Interviewer: The target is alkyl hydroperoxide reductase C, with this sequence: MAIRIGDEAPDFTAESTEGPLHFHEWIGDKWAILFSHPKDFTPVCTTELGYLAGLKPEFDKRNTRIVGLSIDPVSDHRAWLGDIEETQGHAVNYPMIGDENLVVAKLYDMIHPNAGGGARTAMDNATVRSVFIVGPDKKVKAMLIYPMSAGRNFDEVLRLLDSLQLNAKHTVATPVNWRPGEDVIIPTSVSDEDARKKYPQGFKTLKPYLRTVEQPK

The starting design is a 66-residue minibinder: NEFERAARIVRLPGPPSPRNRRILRRTLREAGRAKFAAQESGDPADPRLIAALAELMRQIDRRLPR

This is the structural model for those sequences.
């Protein structure tokens, strides 16, 4: 069964570079990013893990934990860390799950379809490039699924996290191509009366269903 | 060689010394690179070499702090 936005993120216990990780317990009262990469010692993955390590302080400011995953053993992850730091300029600073038995990858639908229809090969078991954003309520808030050939934009993951956290805190929506700091949308579920109370500084009404307001803090 | 030295170190009783931990970390990195290269070989990969490297890496990892 495929995971949907709004589902409870499947709980699990997995081995990681920081020891056993009990996912829901590890998240605690924070947000979490769970991401997969296809294989250790490969070029796209090396660039991604290093760049994300450089962004970790921005996720920390947003009360958000990061955990990575591939089907490689934890020993492969640890052997690879030097290459990532050497080439990308950032030491990996988040745990990496070794999902050798595909337990988490199957729970989160990270596995490629078997295009040949025969028994799965080791190559078939490399993951897609998944990102799951999980809230403090342990529900899936967003997913990004990329093919092996396309390195991810983790600045976009950070932007999307800002939008999701803004919605969670203030019950607002963000418009097309929104960047943090720009005006936001008052959802139609919020009456004009309630909007005037919440936003005494005012808001713009373009249509009865399209109202914008300066981004709240 | 380096891999044989690491194989002997992982068999020693008790926690590795700081010097031996440095040797094990360096060897883990080199074994990972060697395993990847063997896996990507265009001619038949030596599955015994891949398995031996994988096993050595697991043994090293068990001896290093988490």
């Amino acid at each position: 069964m495929a995971i949907r936005i709004g589902d409870e993120a499947p709980d699990f216990t997995a081995e990681s570079t920081e020891g056993p990780l009990h996912f829901h317990e590890w998240i605690g009262d924070k947000w979490a990013i769970l991401f997969s990469h296809p294989k250790d010692f490969t070029p796209v993955c090396t660039t991604e893990l290093g760049y994300l390590a450089g962004l970790k302080p921005e996720f920390d400011k947003r009360n958000t934990r990061i955990v990575g995953l591939s089907i490689d053993p934890v020993s492969d992850h640890r052997a690879w860390l030097g290459d990532i730091e050497e080439t990308q300029g950032h030491a990996v600073n988040y745990p990496m799950i070794g999902d050798e038995n595909l337990v988490v990858a199957k729970l989160y639908d990270m596995i490629h379809p078997n295009a040949g229809g025969g028994a799965r090969t080791a190559m078939d078991n490399a993951t897609v490039r998944s990102v799951f954003i999980v809230g403090p309520d342990k529900k899936v808030k967003a997913m990004l699924i990329y093919p092996m050939s396309a390195g991810r934009n983790f600045d976009e993951v950070l932007r999307l996290l800002d939008s999701l956290q803004l919605n969670a805190k203030h019950t607002v929506a963000t418009p097309v191509n929104w960047r943090p700091g720009e005006d936001v949308i008052i959802p139609t579920s919020v009456s004009d009366e309630d909007a005037r109370k919440k936003y005494p500084q005012g808001f713009k009404t373009l249509k009865p269903y399209l109202r914008t307001v300066e981004q709240p803090k | 060689n380096e891999f044989e030295r690491a194989a002997r170190i992982v068999r020693l009783p008790g926690p590795p010394s700081p010097r031996n931990r440095r040797i094990l970390r360096r060897t883990l990195r080199e074994a990972g690179r060697a395993k990847f290269a063997a896996q990507e070989s265009g001619d038949p990969a030596d599955p015994r070499l891949i398995a031996a490297l994988a096993e050595l890496m697991r043994q090293i990892d068990r001896r290093l702090p988490r």

How does it sit on the target?

Designer: Mainly through its second and third helices. On the second, Leu28 rests against the target's Arg78 and Ala79, and Phe36 against its Phe41. Binder Arg29 and Arg33 both form salt bridges with target Asp83 and Glu86, and Lys35 with target Asp76. On the third, Met57 lies against target Ser75 and Asp76, while Arg58 pairs with target Glu100 and Asp61 with target Arg78.

All structures and binding outcomes here come from computation, not experiment. Each mutant is compared with the parent, the best design so far.

Interviewer: Does R29L+D61E make it a weaker binder?

Designer: Yes, it is predicted to be far weaker. Leucine cannot keep Arg29's salt bridges to target Asp83 and Glu86, and glutamate lengthens the acid facing target Arg78. The mutant has no reliable placement, and either change could be responsible.

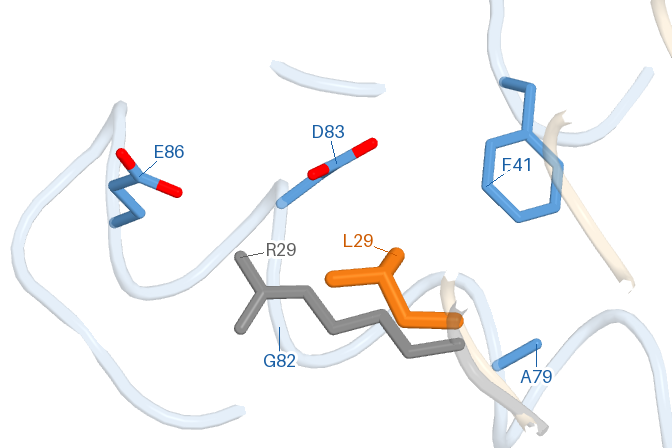
R29L near target Gly82, Asp83 and Glu86, with the old side chain gray, the new one orange and target residues blue. Only one of the repeated predictions is pictured each time, with dashes for its possible hydrogen bonds; the text follows the consensus of the predictions, so the two can differ.

Interviewer: Is G32I+F36Y a gain, a loss or neutral?

Designer: A large predicted loss. Binder Gly32 only grazes target Phe41 and Ala79, and isoleucine may not fit in that gap. Tyrosine adds a hydroxyl to the ring that meets Phe41. With no dependable model of the complex, crowding is only an inference.

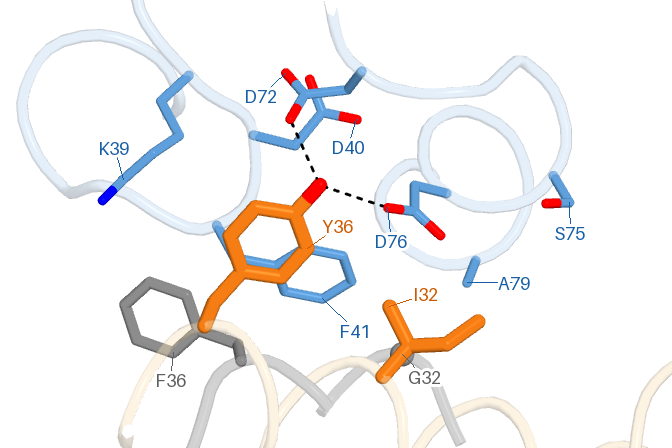
G32I+F36Y near target Lys39, Phe41, Asp76 and Ala79.

Interviewer: Could L64E strengthen binding?

Designer: No, predicted binding falls sharply. Binder Leu64 sits in a loop without lasting target contact, and the mutant cannot be placed with confidence, so the contacts don't explain this.

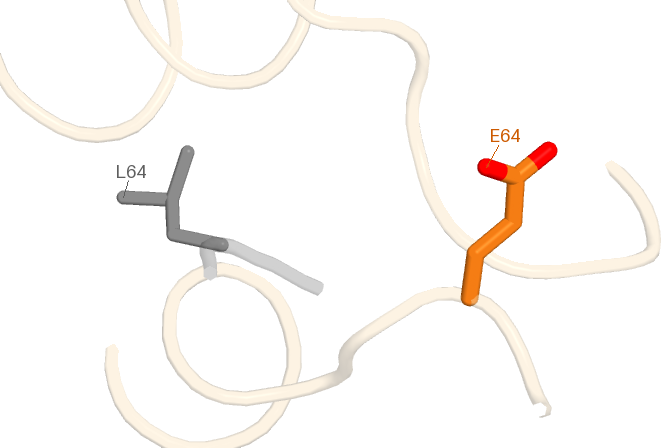
L64E laid onto the parent's pose, with no target residue close enough to draw.

Interviewer: Does R58L+D61G outperform the parent?

Designer: No, it is predicted to underperform. The third helix gives up the charges that pair with target Glu100 and Arg78, and no clear binding arrangement emerges. Glycine may also loosen the helix, but the two changes cannot be separated.

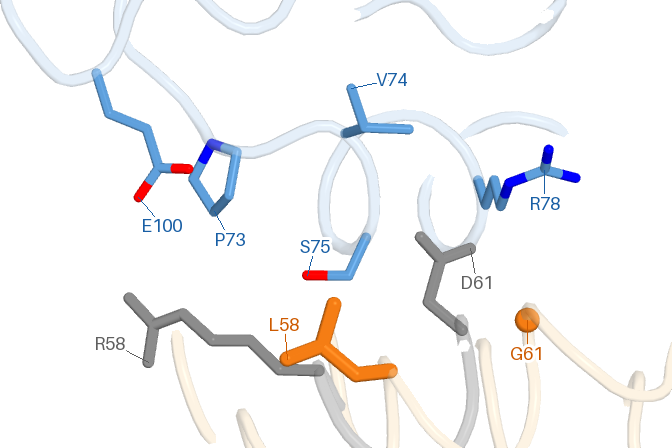
R58L+D61G near target Ser75, Arg78 and Glu100.

Interviewer: Does L28I+R29F favor binding or disfavor it?

Designer: It strongly disfavors it in the prediction. Isoleucine reshapes the side chain against target Arg78 and Ala79, while phenylalanine offers no charge to target Asp83 and Glu86. Both mutants lacking Arg29 fare badly and have uncertain poses, but each carries a second change.

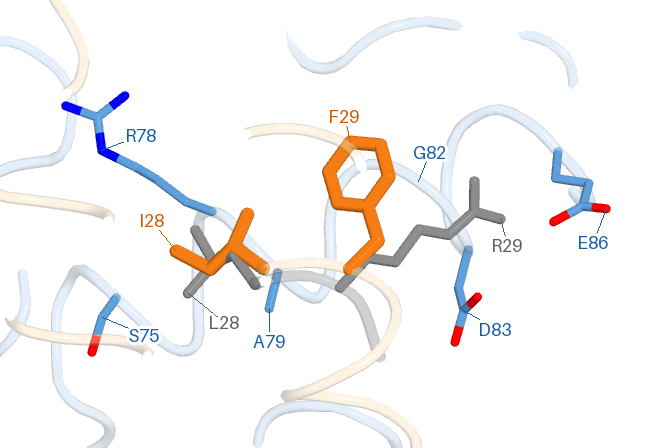
L28I+R29F near target Arg78, Ala79, Asp83 and Glu86.

Interviewer: Would G32W+M57W weaken the binder?

Designer: Yes, by a wide computed margin. Tryptophan replaces both the tiny glycine near target Ala79 and the flexible methionine against target Ser75 and Asp76. Two bulky rings may hold the helices off the surface, though there is no trustworthy pose to confirm it.

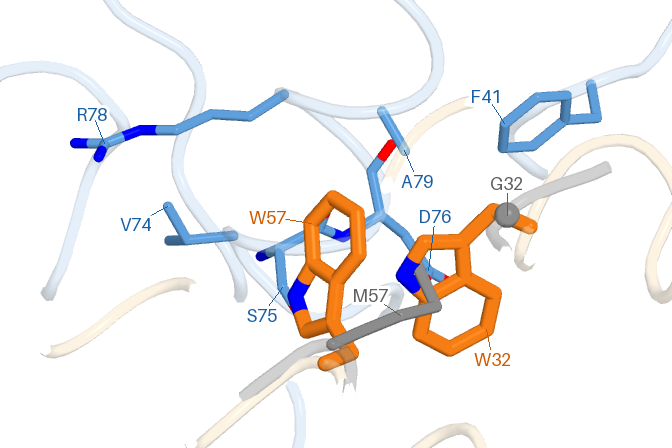
G32W+M57W laid onto the parent's pose, near target Phe41, Ser75, Asp76 and Ala79.

Interviewer: How would you label L28I+P65A?

Designer: A predicted loss. Binder Ile28 keeps the contact with target Ala79 but loses the one with Arg78, perhaps because it branches closer to the backbone than leucine. In the binder's tail, Pro65 brushes that same arginine, whereas alanine makes no consistent contact. Either change could contribute.

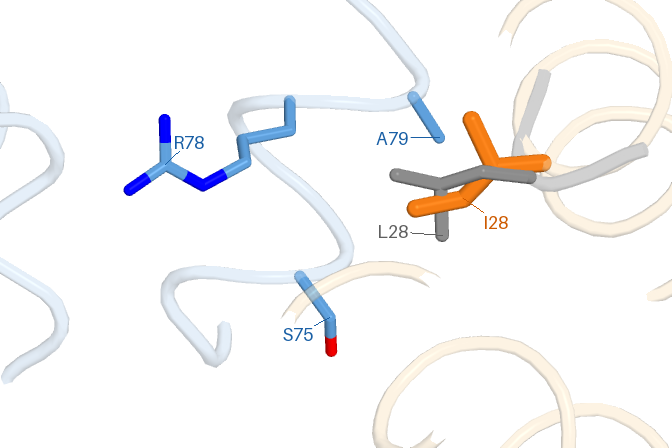
L28I near target Ser75, Arg78 and Ala79.

Interviewer: Could R33H boost binding?

Designer: No, on this parent it is expected to reduce binding greatly. Histidine is shorter than arginine and mostly neutral, so it probably forfeits the salt bridges to target Asp83 and Glu86. Where the mutant would sit is unresolved.

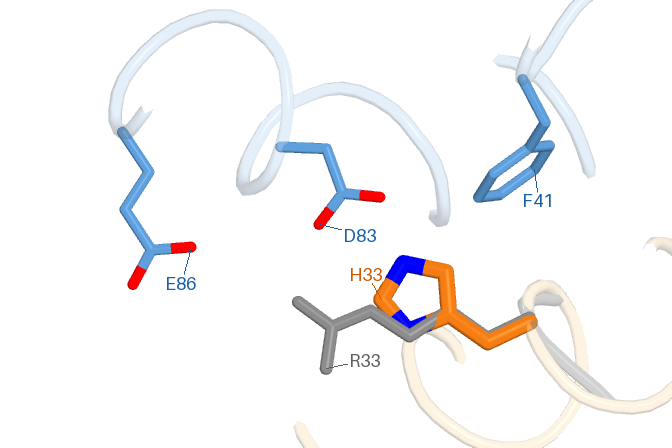
R33H laid onto the parent's pose, near target Phe41, Asp83 and Glu86.

Interviewer: Is it fair to say P47A+D61N outperforms the parent?

Designer: Yes, it is predicted to bind better, and both changes carry forward. Binder Asn61 stays against target Ser75 and trades the salt bridge with Arg78 for hydrogen bonds to it, including through backbone. A neutral amide can both donate and accept such bonds, which may suit this spot. Position 47, in the third helix, makes no lasting contact before or after, but an indirect contribution remains possible.

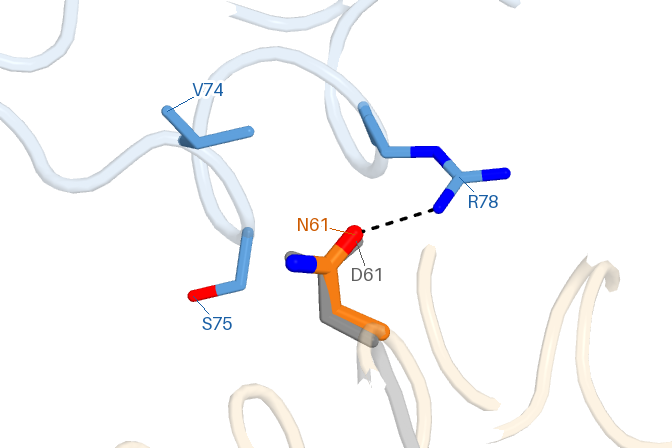
D61N near target Val74, Ser75 and Arg78.

Interviewer: Does L28V help binding or hinder it?

Designer: It hinders modelled binding severely, leaving no convincing pose. Valine is shorter than leucine and less comfortable in a helix, so it may fail to reach across target Arg78 and Ala79. Being hydrophobic is apparently not enough.

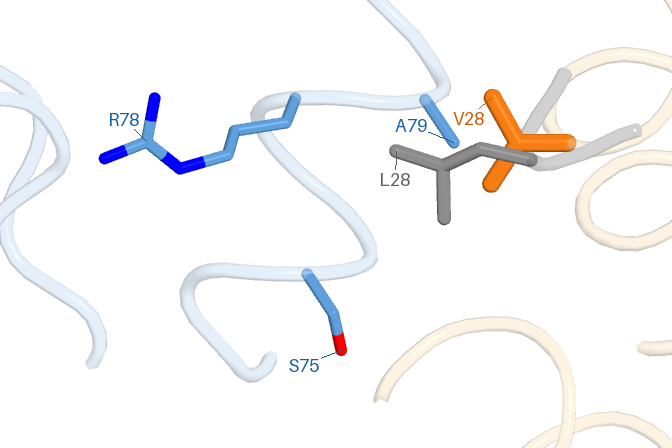
L28V near target Ser75, Arg78 and Ala79.

Interviewer: Does F36H make a weaker binder?

Designer: A stronger one, in fact, by prediction, and it becomes the parent. Like phenylalanine, binder His36 lies against target Phe41, but it also hydrogen-bonds to that residue's backbone. The gain plausibly comes from a ring that supplies a polar nitrogen while keeping the packing.

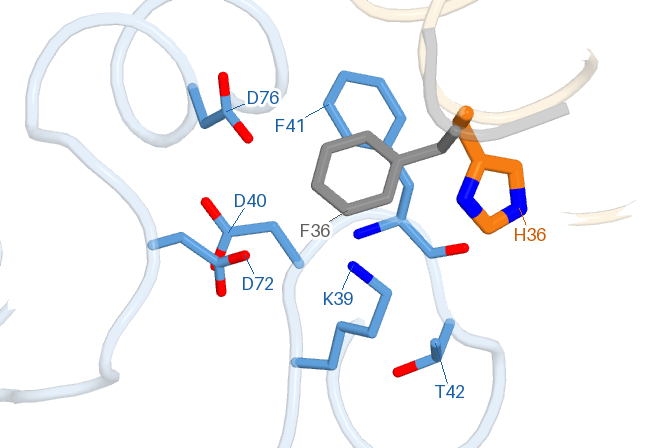
F36H near target Lys39, Asp40, Phe41 and Thr42.

Interviewer: And R33H on this parent: gain, loss or neutral?

Designer: A predicted gain, and it is kept. Binder His33 gives up the salt bridges to target Asp83 and Glu86, but nestles against Phe41 and Asp83 and hydrogen-bonds to the latter. The same change does badly in the starting design, so its value depends on the rest of the binder. Perhaps His36, one helical turn away, lets it settle beside target Phe41, though P47A+D61N is also present now.

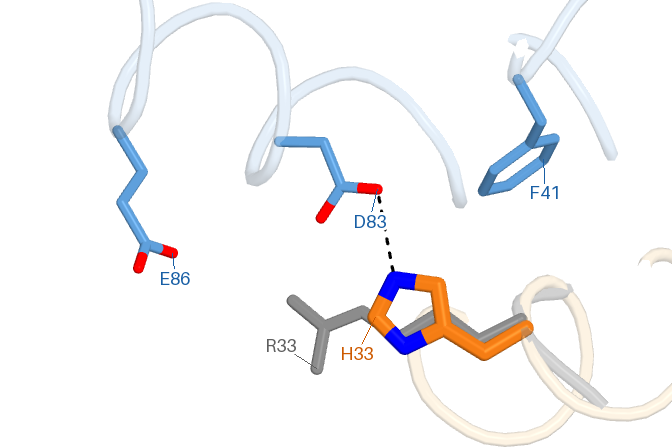
R33H near target Phe41, Asp83 and Glu86.

Interviewer: Could the reversal N61D improve binding?

Designer: No, computed binding stays about level, so the parent keeps Asn61. Aspartate still touches target Ser75 and restores the salt bridge to Arg78 in place of the hydrogen bonds. Elsewhere, binder Gln39 gains a hydrogen bond to target Lys39, binder Arg66 moves from target Gly19 to Glu18, and binder Arg25 no longer sits near the like charge of target Arg78. Either residue seems workable here, which cautions against crediting the earlier gain to asparagine alone.

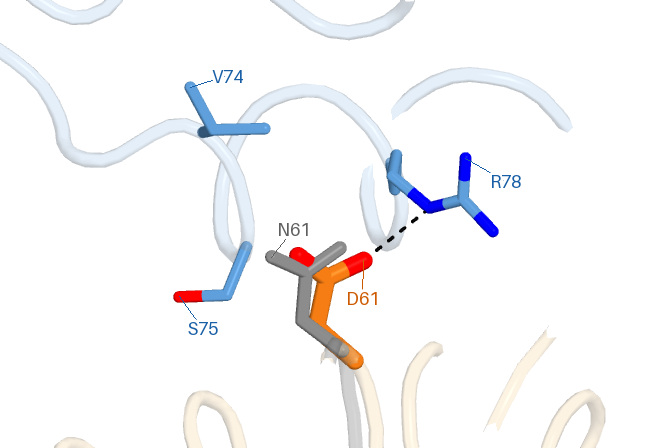
N61D near target Val74, Ser75 and Arg78.

Interviewer: Does L28N do better than the parent?

Designer: No, it is predicted to do far worse, with no reliable fit to the target. Asparagine puts a short polar amide where leucine covers target Arg78 and Ala79. It probably loses nonpolar packing and is costly to shield from water.

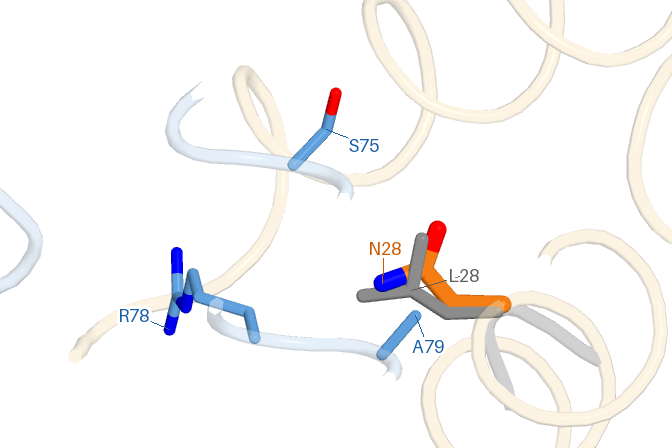
L28N laid onto the parent's pose, near target Ser75, Arg78 and Ala79.

Interviewer: Does A45S+N61G favor binding or disfavor it?

Designer: It heavily disfavors predicted binding. Binder Gly61 keeps a backbone hydrogen bond to target Arg78 but loses the other hydrogen bonding there and the packing against Ser75. Binder Arg66 and Arg25 alter their contacts as they do with N61D, so those shifts are unlikely to explain the drop. The missing side chain is a plausible cause, although Ser45, which like alanine has no steady contact, could also weaken the third helix.

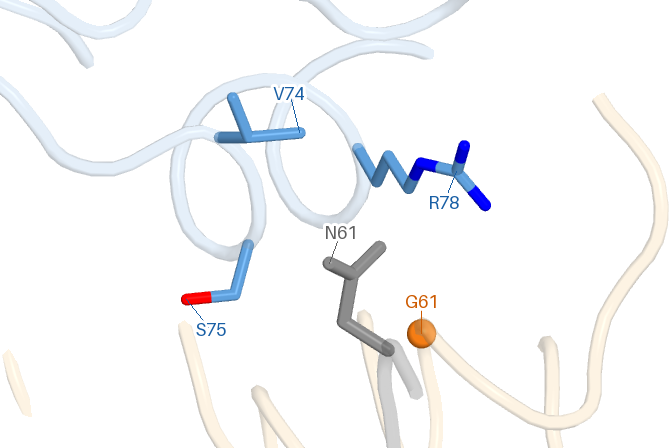
N61G near target Val74, Ser75 and Arg78.

Interviewer: Which design is best overall?

Designer: The one carrying R33H+F36H+P47A+D61N. It is predicted to bind far better than the start, with a confidently modelled interface. Its sequence is: NEFERAARIVRLPGPPSPRNRRILRRTLREAGHAKHAAQESGDPADARLIAALAELMRQINRRLPR

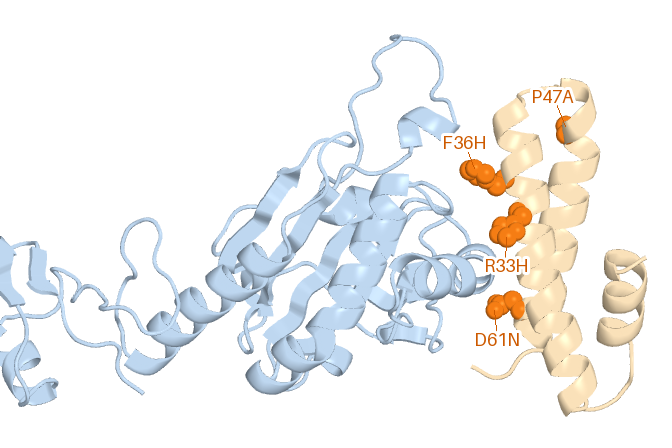
The whole final complex, with the target pale blue, the binder pale orange and the side chains that differ from the start as orange spheres.

Interviewer: What does this target want from a binder?

Designer: The predictions favor leucine at binder position 28, against target Arg78 and Ala79. They favor histidine at 36 and, with the other kept changes present, at 33, combining packing with hydrogen bonds around target Phe41 and Asp83. Position 61 suits a short polar side chain, asparagine or aspartate, that touches target Ser75 and engages Arg78.

Around these, the best design keeps Met57 against target Ser75 and Asp76, and positive side chains facing the target's acids: Arg29 to Asp83 and Glu86, Lys35 to Asp76, and Arg58 to Glu100. None of these binder residues is changed alone, so their individual worth is uncertain.

The predictions argue against valine or asparagine at 28 and glutamate at 64. More tentatively, since the evidence comes from paired changes, they discourage bulk at 32 and 57, glycine at 61, and hydrophobic replacements for Arg29 or Arg58.